Engineer: The target is the ribonuclease P protein component from Prochlorococcus marinus.

Target sequence: MVLPKGMRLKGYKSFDYIHKSAKRYKSDSMMLRVTKANERLIKSTIKNSKSNSCRCAISISNKVSKKAVIRNRLRRLLHNHLKKRLFQKDAFSNNWLLLSLSPKCLDKNTENLLEECDKLLIEAGFC

Starting binder: QSLLEMIESYVAGAEEEGEEPPEGYEEQYAEMLSELKNLAKRRGERKAKRAFRSLYSSLKKEIGEEMSDSTIAMFAANRLVDFLKSQ

Structure prediction before any mutation:
Amino acid sequence: MVLPKGMRLKGYKSFDYIHKSAKRYKSDSMMLRVTKANERLIKSTIKNSKSNSCRCAISISNKVSKKAVIRNRLRRLLHNHLKKRLFQKDAFSNNWLLLSLSPKCLDKNTENLLEECDKLLIEAGFC
Amino acid sequence: QSLLEMIESYVAGAEEEGEEPPEGYEEQYAEMLSELKNLAKRRGERKAKRAFRSLYSSLKKEIGEEMSDSTIAMFAANRLVDFLKSQ
């Protein structure tokens, strides 16, 4: 369910940075952005994640669904999946990941969404 | 309408229901607005407002399918800081 605090991407500066600098991997209903971590953009009070894990976030706009319950379900689903995948290997430690969903994700079942996510992770060299 | 009032209206947008901001967002936002207030006085408020609208429109084209209009406005304001500093 919830990512450890050291694995959470936080602050608008970090999100803006990843949009400016990240390599993009796109599929039918989602996009994965990956960039090298820039921890200077994150306040030091949460810097207990020196175990070399990634930071990541799931972005689900109200343009995907105006119902928060739907967005939160998708967010929990994909967070749990990313946690499982990223804890297994340190292949891209010191990276930030942002997974963004488009409205097309509502046309897909759970298994197809997770498969799309895995495809993007493989393209980016994770898992 | 002042620059900060303009930015606040874009961020507050009537359609921002249910969008959860990134953790730690409020602290950085307040610092950014304070910096923008000073930069707009020094560089020209009309110029700053024009630049903000341009940055917002560009970002909306690029990431509007992925991000809320409120978040896009905050990104545009952040980039406006860099733009005004470069003047």
């Amino acid at each position: 369910m919830v990512l450890p605090k050291g694995m959470r991407l936080k602050g608008y500066k970090s999100f803006d940075y990843i949009h400016k600098s990240a390599k993009r991997y796109k599929s039918d209903s989602m996009m994965l952005r990956v960039t090298k971590a820039n921890e200077r953009l994150i306040k030091s009070t949460i810097k207990n994640s020196k175990s070399n894990s990634c930071r990541c976030a799931i972005s689900i706009s109200n343009k995907v669904s105006k119902k928060a319950v739907i967005r939160n379900r998708l967010r929990r689903l994909l967070h749990n999946h990313l946690k499982k995948r990223l804890f297994q290997k340190d292949a891209f430690s010191n990276n930030w990941l942002l997974l963004s969903l488009s409205p097309k994700c509502l046309d897909k079942n759970t298994e197809n969404l997770l498969e799309e996510c895995d495809k993007l992770l493989i393209e980016a060299g994770f898992c | 309408q002042s620059l900060l009032e303009m930015i606040e209206s874009y961020v507050a947008g009537a359609e921002e229901e249910g969008e959860e901001p990134p953790e730690g967002y409020e602290e950085q936002y307040a610092e950014m607005l304070s910096e923008l207030k000073n930069l707009a006085k020094r560089r020209g408020e009309r110029k700053a407002k024009r630049a903000f609208r341009s940055l917002y429109s560009s970002l909306k084209k690029e990431i509007g399918e992925e991000m809320s209009d409120s978040t896009i406005a905050m990104f545009a304001a952040n980039r406006l800081v860099d733009f005004l500093k470069s003047q």

Analyst: All structures and outcomes here are computed predictions, untested by experiment.

Engineer: Does the first step, Q28E with M74L, make a better or a worse binder?

Analyst: A better one, by prediction, and it becomes the current lead. The starting binder has no reliable placement. Now E28, in helix 2, lies against target G11, Y12, K13 and K43 and hydrogen-bonds with Y12, while L74, in helix 4, grazes Y12. Either edit could be responsible.

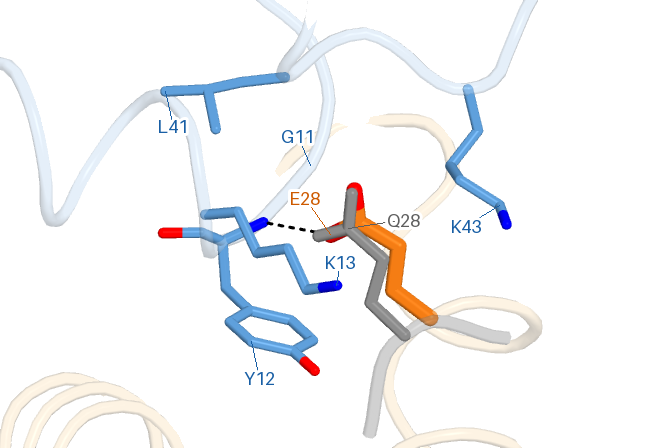
Q28E, with the old side chain gray, the new one orange, and target G11, Y12, K13 and K43 blue. Only one of the repeated predictions is pictured each time, with dashes for its possible hydrogen bonds; some don't hold up in repeat predictions, and the text doesn't count them.

Engineer: What is the net effect of K60Q on binding?

Analyst: Essentially none is predicted, so the edit is set aside. In helix 3, the lysine has no stable contact, and the glutamine only brushes target K63.

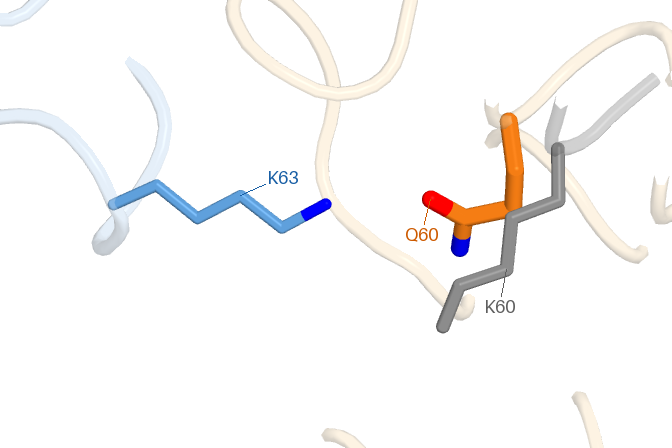
K60Q with target K63.

Engineer: Is binding worse or better with F75L?

Analyst: Better, as modelled, and the edit stays. In helix 4, leucine keeps phenylalanine's contacts with target F15, D16 and H19 and adds Y12. The smaller hydrophobic side chain may fit this patch more closely.

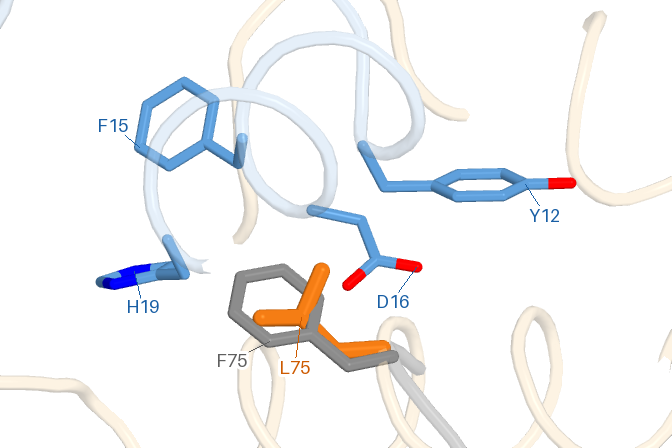
F75L with target Y12, F15, D16 and H19.

Engineer: How does R79Y alter recognition of the target?

Analyst: Predicted recognition worsens, so R79 remains. This helix 4 arginine forms a salt bridge with target D16, where tyrosine offers a neutral hydrogen bond. Losing the charge pair seems to outweigh relieving the repulsion from target K20.

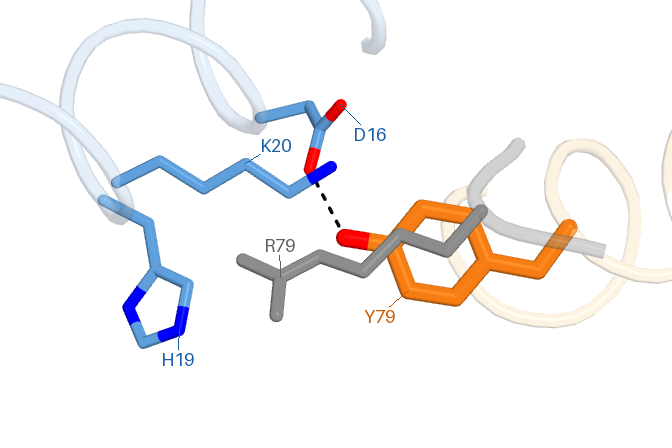
R79Y with target D16, H19 and K20.

Engineer: Do E20D and T71F together improve or weaken the binder?

Analyst: They are predicted to weaken it, and neither is kept. Binder loop position 20 goes from grazing target R75 to a salt bridge with it. In helix 4, F71 meets target F15, where threonine has no lasting contact. These gains don't explain the decline, though binder E27 loses a hydrogen bond to target T45.

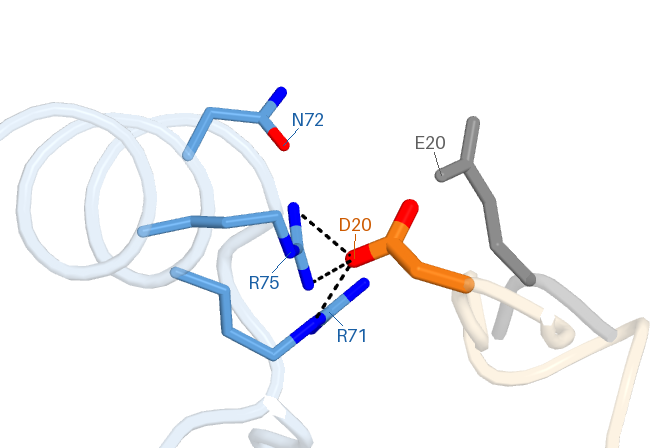
E20D with target R71, N72 and R75.

Engineer: What is the net effect of T71F alone?

Analyst: A predicted loss in binding, so T71 stays. The ring again reaches target F15, but binder P22, E28 and M67 lose their packing against target Y12, K43 and L98, respectively. Its bulk may unsettle the surrounding interface.

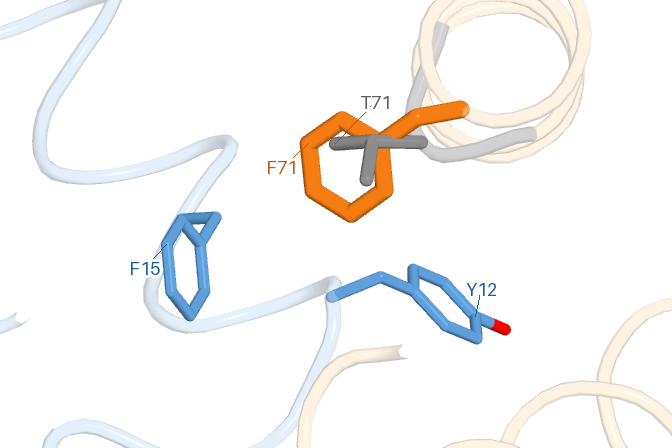
T71F with target Y12 and F15.

Engineer: Is binding worse or better with E28V and G64D?

Analyst: Far worse in the prediction, and both are dropped. No dependable binding mode remains. Valine cannot reproduce E28's side-chain hydrogen bond to the backbone of target Y12, and aspartate may distort the loop where G64's backbone bonds to target K63. Their effects can't be separated.

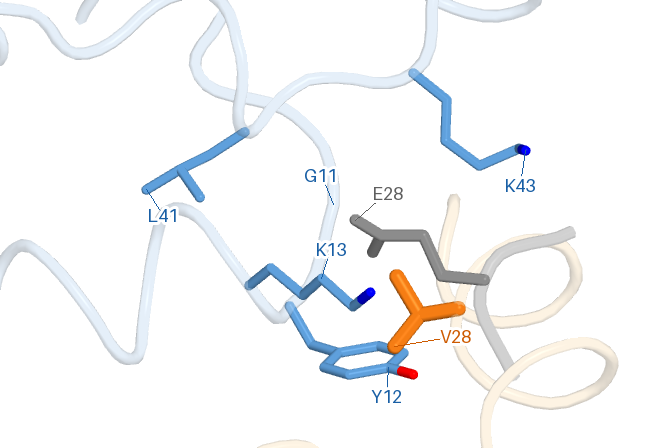
E28V, laid onto the earlier design's pose, with target G11, Y12, K13 and K43.

Engineer: How do P22N and D69P alter recognition?

Analyst: Predicted recognition is about the same, so the current lead stands. Loop residue P22 rests against target G11, Y12 and F15, whereas asparagine only skims Y12. In helix 4, proline removes D69's salt bridge to target K63. The binder shifts, and its P21 engages target G11, Y12 and F15, which may compensate.

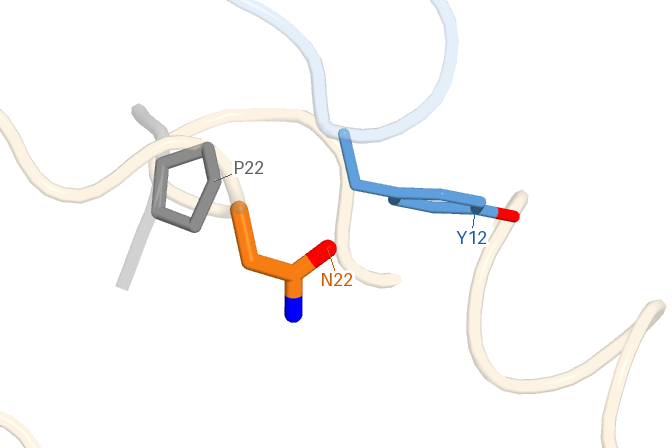
P22N with target Y12, the old binder laid onto the new pose.

Engineer: Do E31W and G64E make a better or a worse binder?

Analyst: A far worse one, as computed, and both are discarded. The binder has no convincing placement. Tryptophan cannot replace the salt bridge from E31, in helix 2, to target K43, and the loop again loses its flexible glycine. Either could matter.

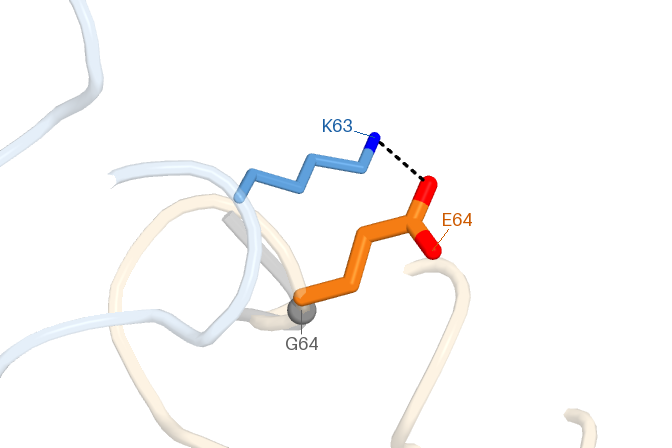
G64E with target K63.

Engineer: What is the net effect of E27K with E31W?

Analyst: A large predicted loss in binding, so neither carries forward. In helix 2, E27 contacts target K43 and T45, and E31 pairs with K43's charge. Lysine holds no stable contact, and tryptophan just grazes K43. That target lysine probably favors acidic neighbors.

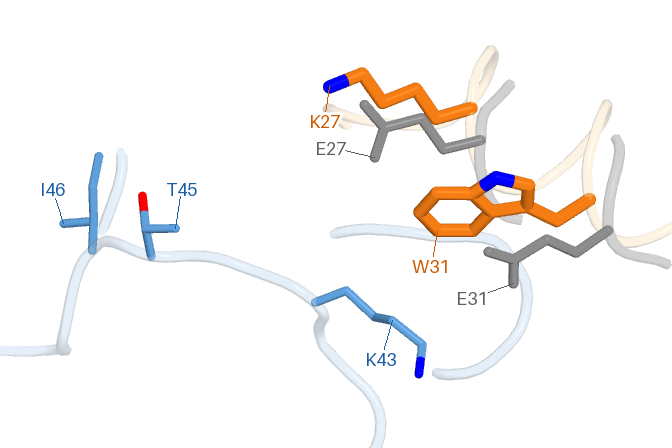
E27K and E31W with target K43, T45 and I46.

Engineer: Is binding worse or better with K60Q and N78K?

Analyst: Better, by prediction, and both enter the current lead. In helix 4, K78 turns asparagine's hydrogen bond with target D16 into a salt bridge and still touches Y12, despite sitting near target K20. Q60 removes a positive charge beside target K63. K60Q alone changes little in the earlier step, which points toward N78K, although that comparison lacks F75L.

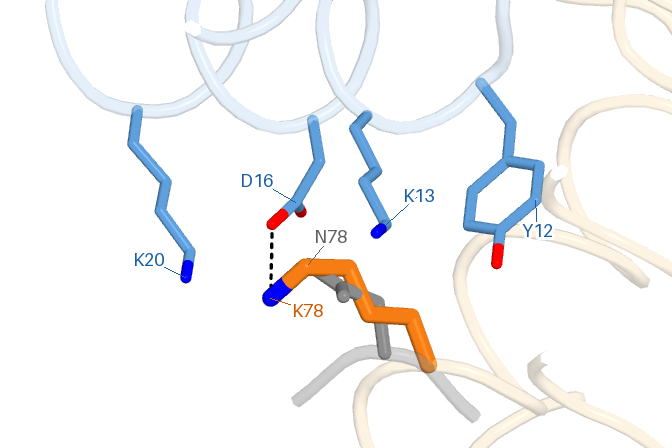
N78K with target Y12, K13, D16 and K20.

Engineer: How does R79K alter recognition?

Analyst: Predicted recognition worsens sharply, and arginine stays. Lysine keeps the charge, yet the binder loses its reliable placement. The bridge to target D16 may need arginine's reach and broad hydrogen-bonding group.

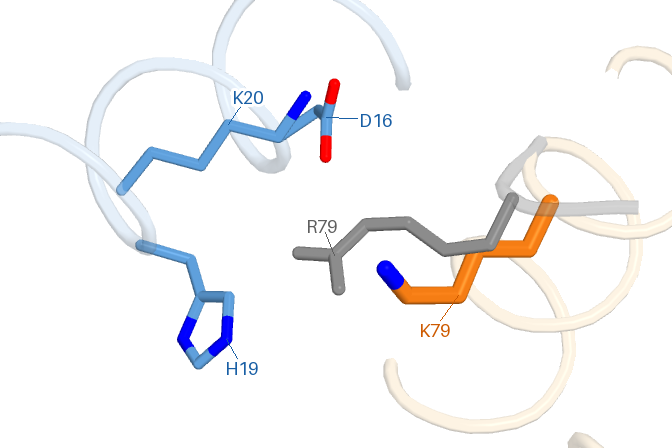
R79K with target D16, H19 and K20.

Engineer: Does E20D alone make a better or a worse binder?

Analyst: A better one, as modelled, and it is kept. In the current lead, E20 has no consistent partner. Aspartate forms a salt bridge with target R71, taking over from binder E19, so the shorter acid may position its charge better. Its earlier pairing with T71F may mask this benefit, though the background also differs.

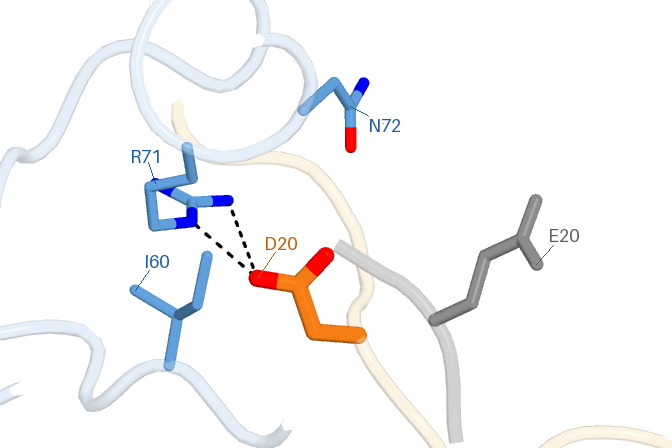
E20D with target I60, R71 and N72.

Engineer: What is the net effect of D20Y with D69L?

Analyst: A large loss in predicted binding, and both are rejected. No trustworthy pose emerges. Tyrosine gives up the salt bridge to target R71, and leucine puts a hydrophobic group where D69 meets the polar target N62. Neither edit is isolated.

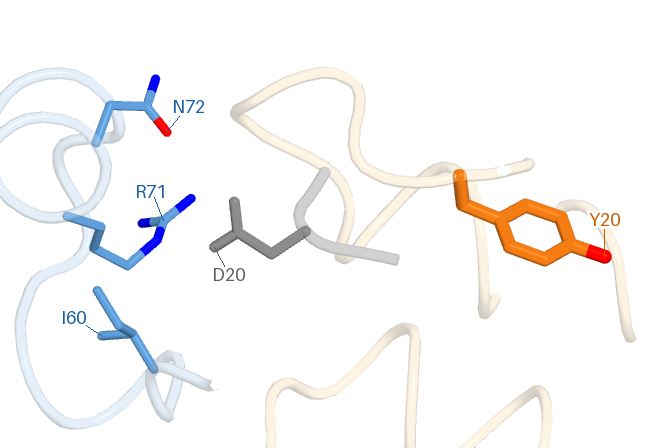
D20Y, laid onto the earlier design's pose, with target I60, R71 and N72.

Engineer: Is binding worse or better with Y25V?

Analyst: Far worse, as predicted, so Y25 stays. The variant has no settled placement, which tyrosine's faint contacts with target G11 and Y12 don't explain. This helix 2 ring might support the binder's own fold.

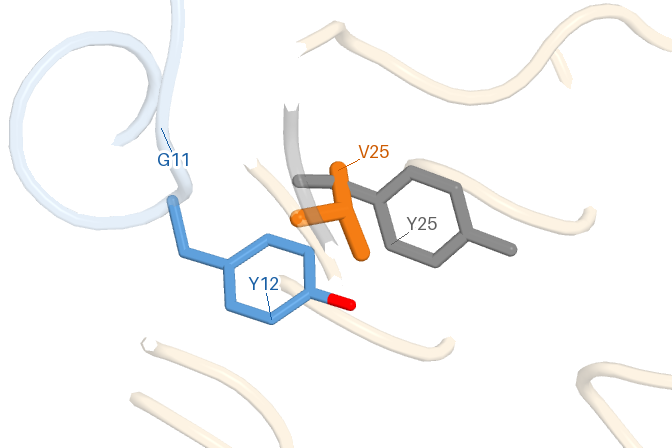
Y25V with target G11 and Y12.

Engineer: How do E23L and E28Y alter recognition?

Analyst: Modelled recognition worsens greatly, and neither is retained. The binder's placement becomes uncertain. Loop residue E23 forms a salt bridge with target R8, and E28 hydrogen-bonds to the backbone of target Y12 and K13. Losing either acid could be costly.

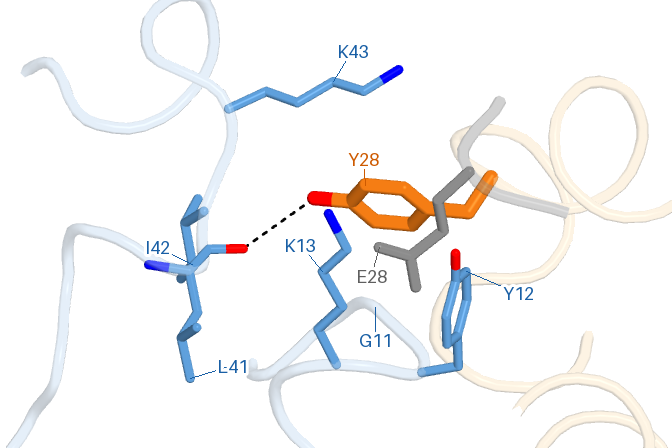
E28Y with target G11, Y12, K13 and K43.

Engineer: Do E28K and M67Y improve or weaken the binder?

Analyst: They are predicted to weaken it greatly, so the current lead stands. K28 loses glutamate's hydrogen bonds and brings positive charge near target K43. Loop residue Y67 replaces methionine's light contacts with firmer packing and hydrogen bonds to target H19 and R33, and the binder shifts. The losses may outweigh those gains, but neither edit is tested alone.

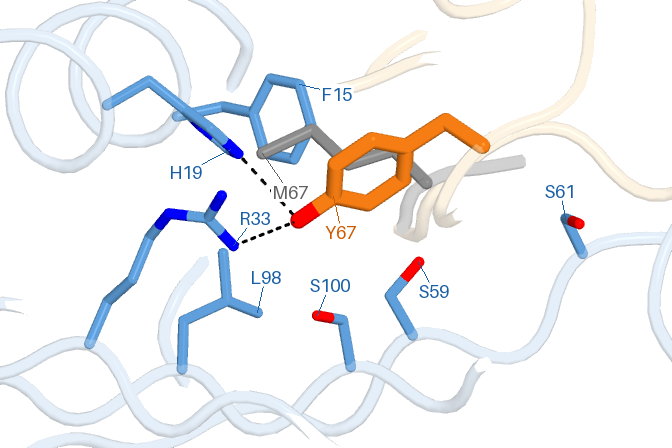
M67Y with target F15, H19, R33, S59 and S100.

Engineer: Which design is best overall?

Analyst: The one carrying E20D, Q28E, K60Q, M74L, F75L and N78K. It has a confidently modelled interface and is predicted to bind far better than the start.

Final binder: QSLLEMIESYVAGAEEEGEDPPEGYEEEYAEMLSELKNLAKRRGERKAKRAFRSLYSSLQKEIGEEMSDSTIALLAAKRLVDFLKSQ

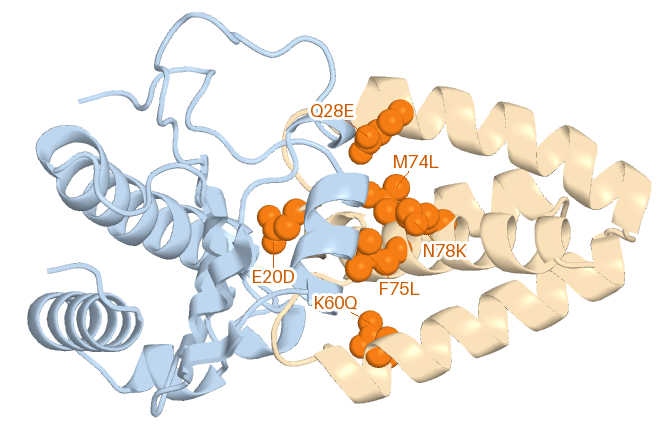
The final complex, with the target pale blue, the binder pale orange, and side chains that differ from the start as orange spheres.

Engineer: What does this target want from a binder?

Analyst: The predictions favor acids facing its basic residues: binder D20 at target R71, E23 at R8, E27 and E31 at K43, and E66 at R33. Binder E28 holds the backbone of target Y12 and K13, and every variant replacing it fares far worse, though always alongside a second edit.

Target D16 takes the opposite charge, from binder K78 and R79, with arginine specifically preferred at 79. Target Y12 gathers nonpolar packing from binder P22, M32, L74 and L75.

The predictions also favor keeping binder Y25 and, less certainly, G64. They argue against a bulky ring at binder position 71 and against putting positive or large aromatic side chains in place of the acids near target K43.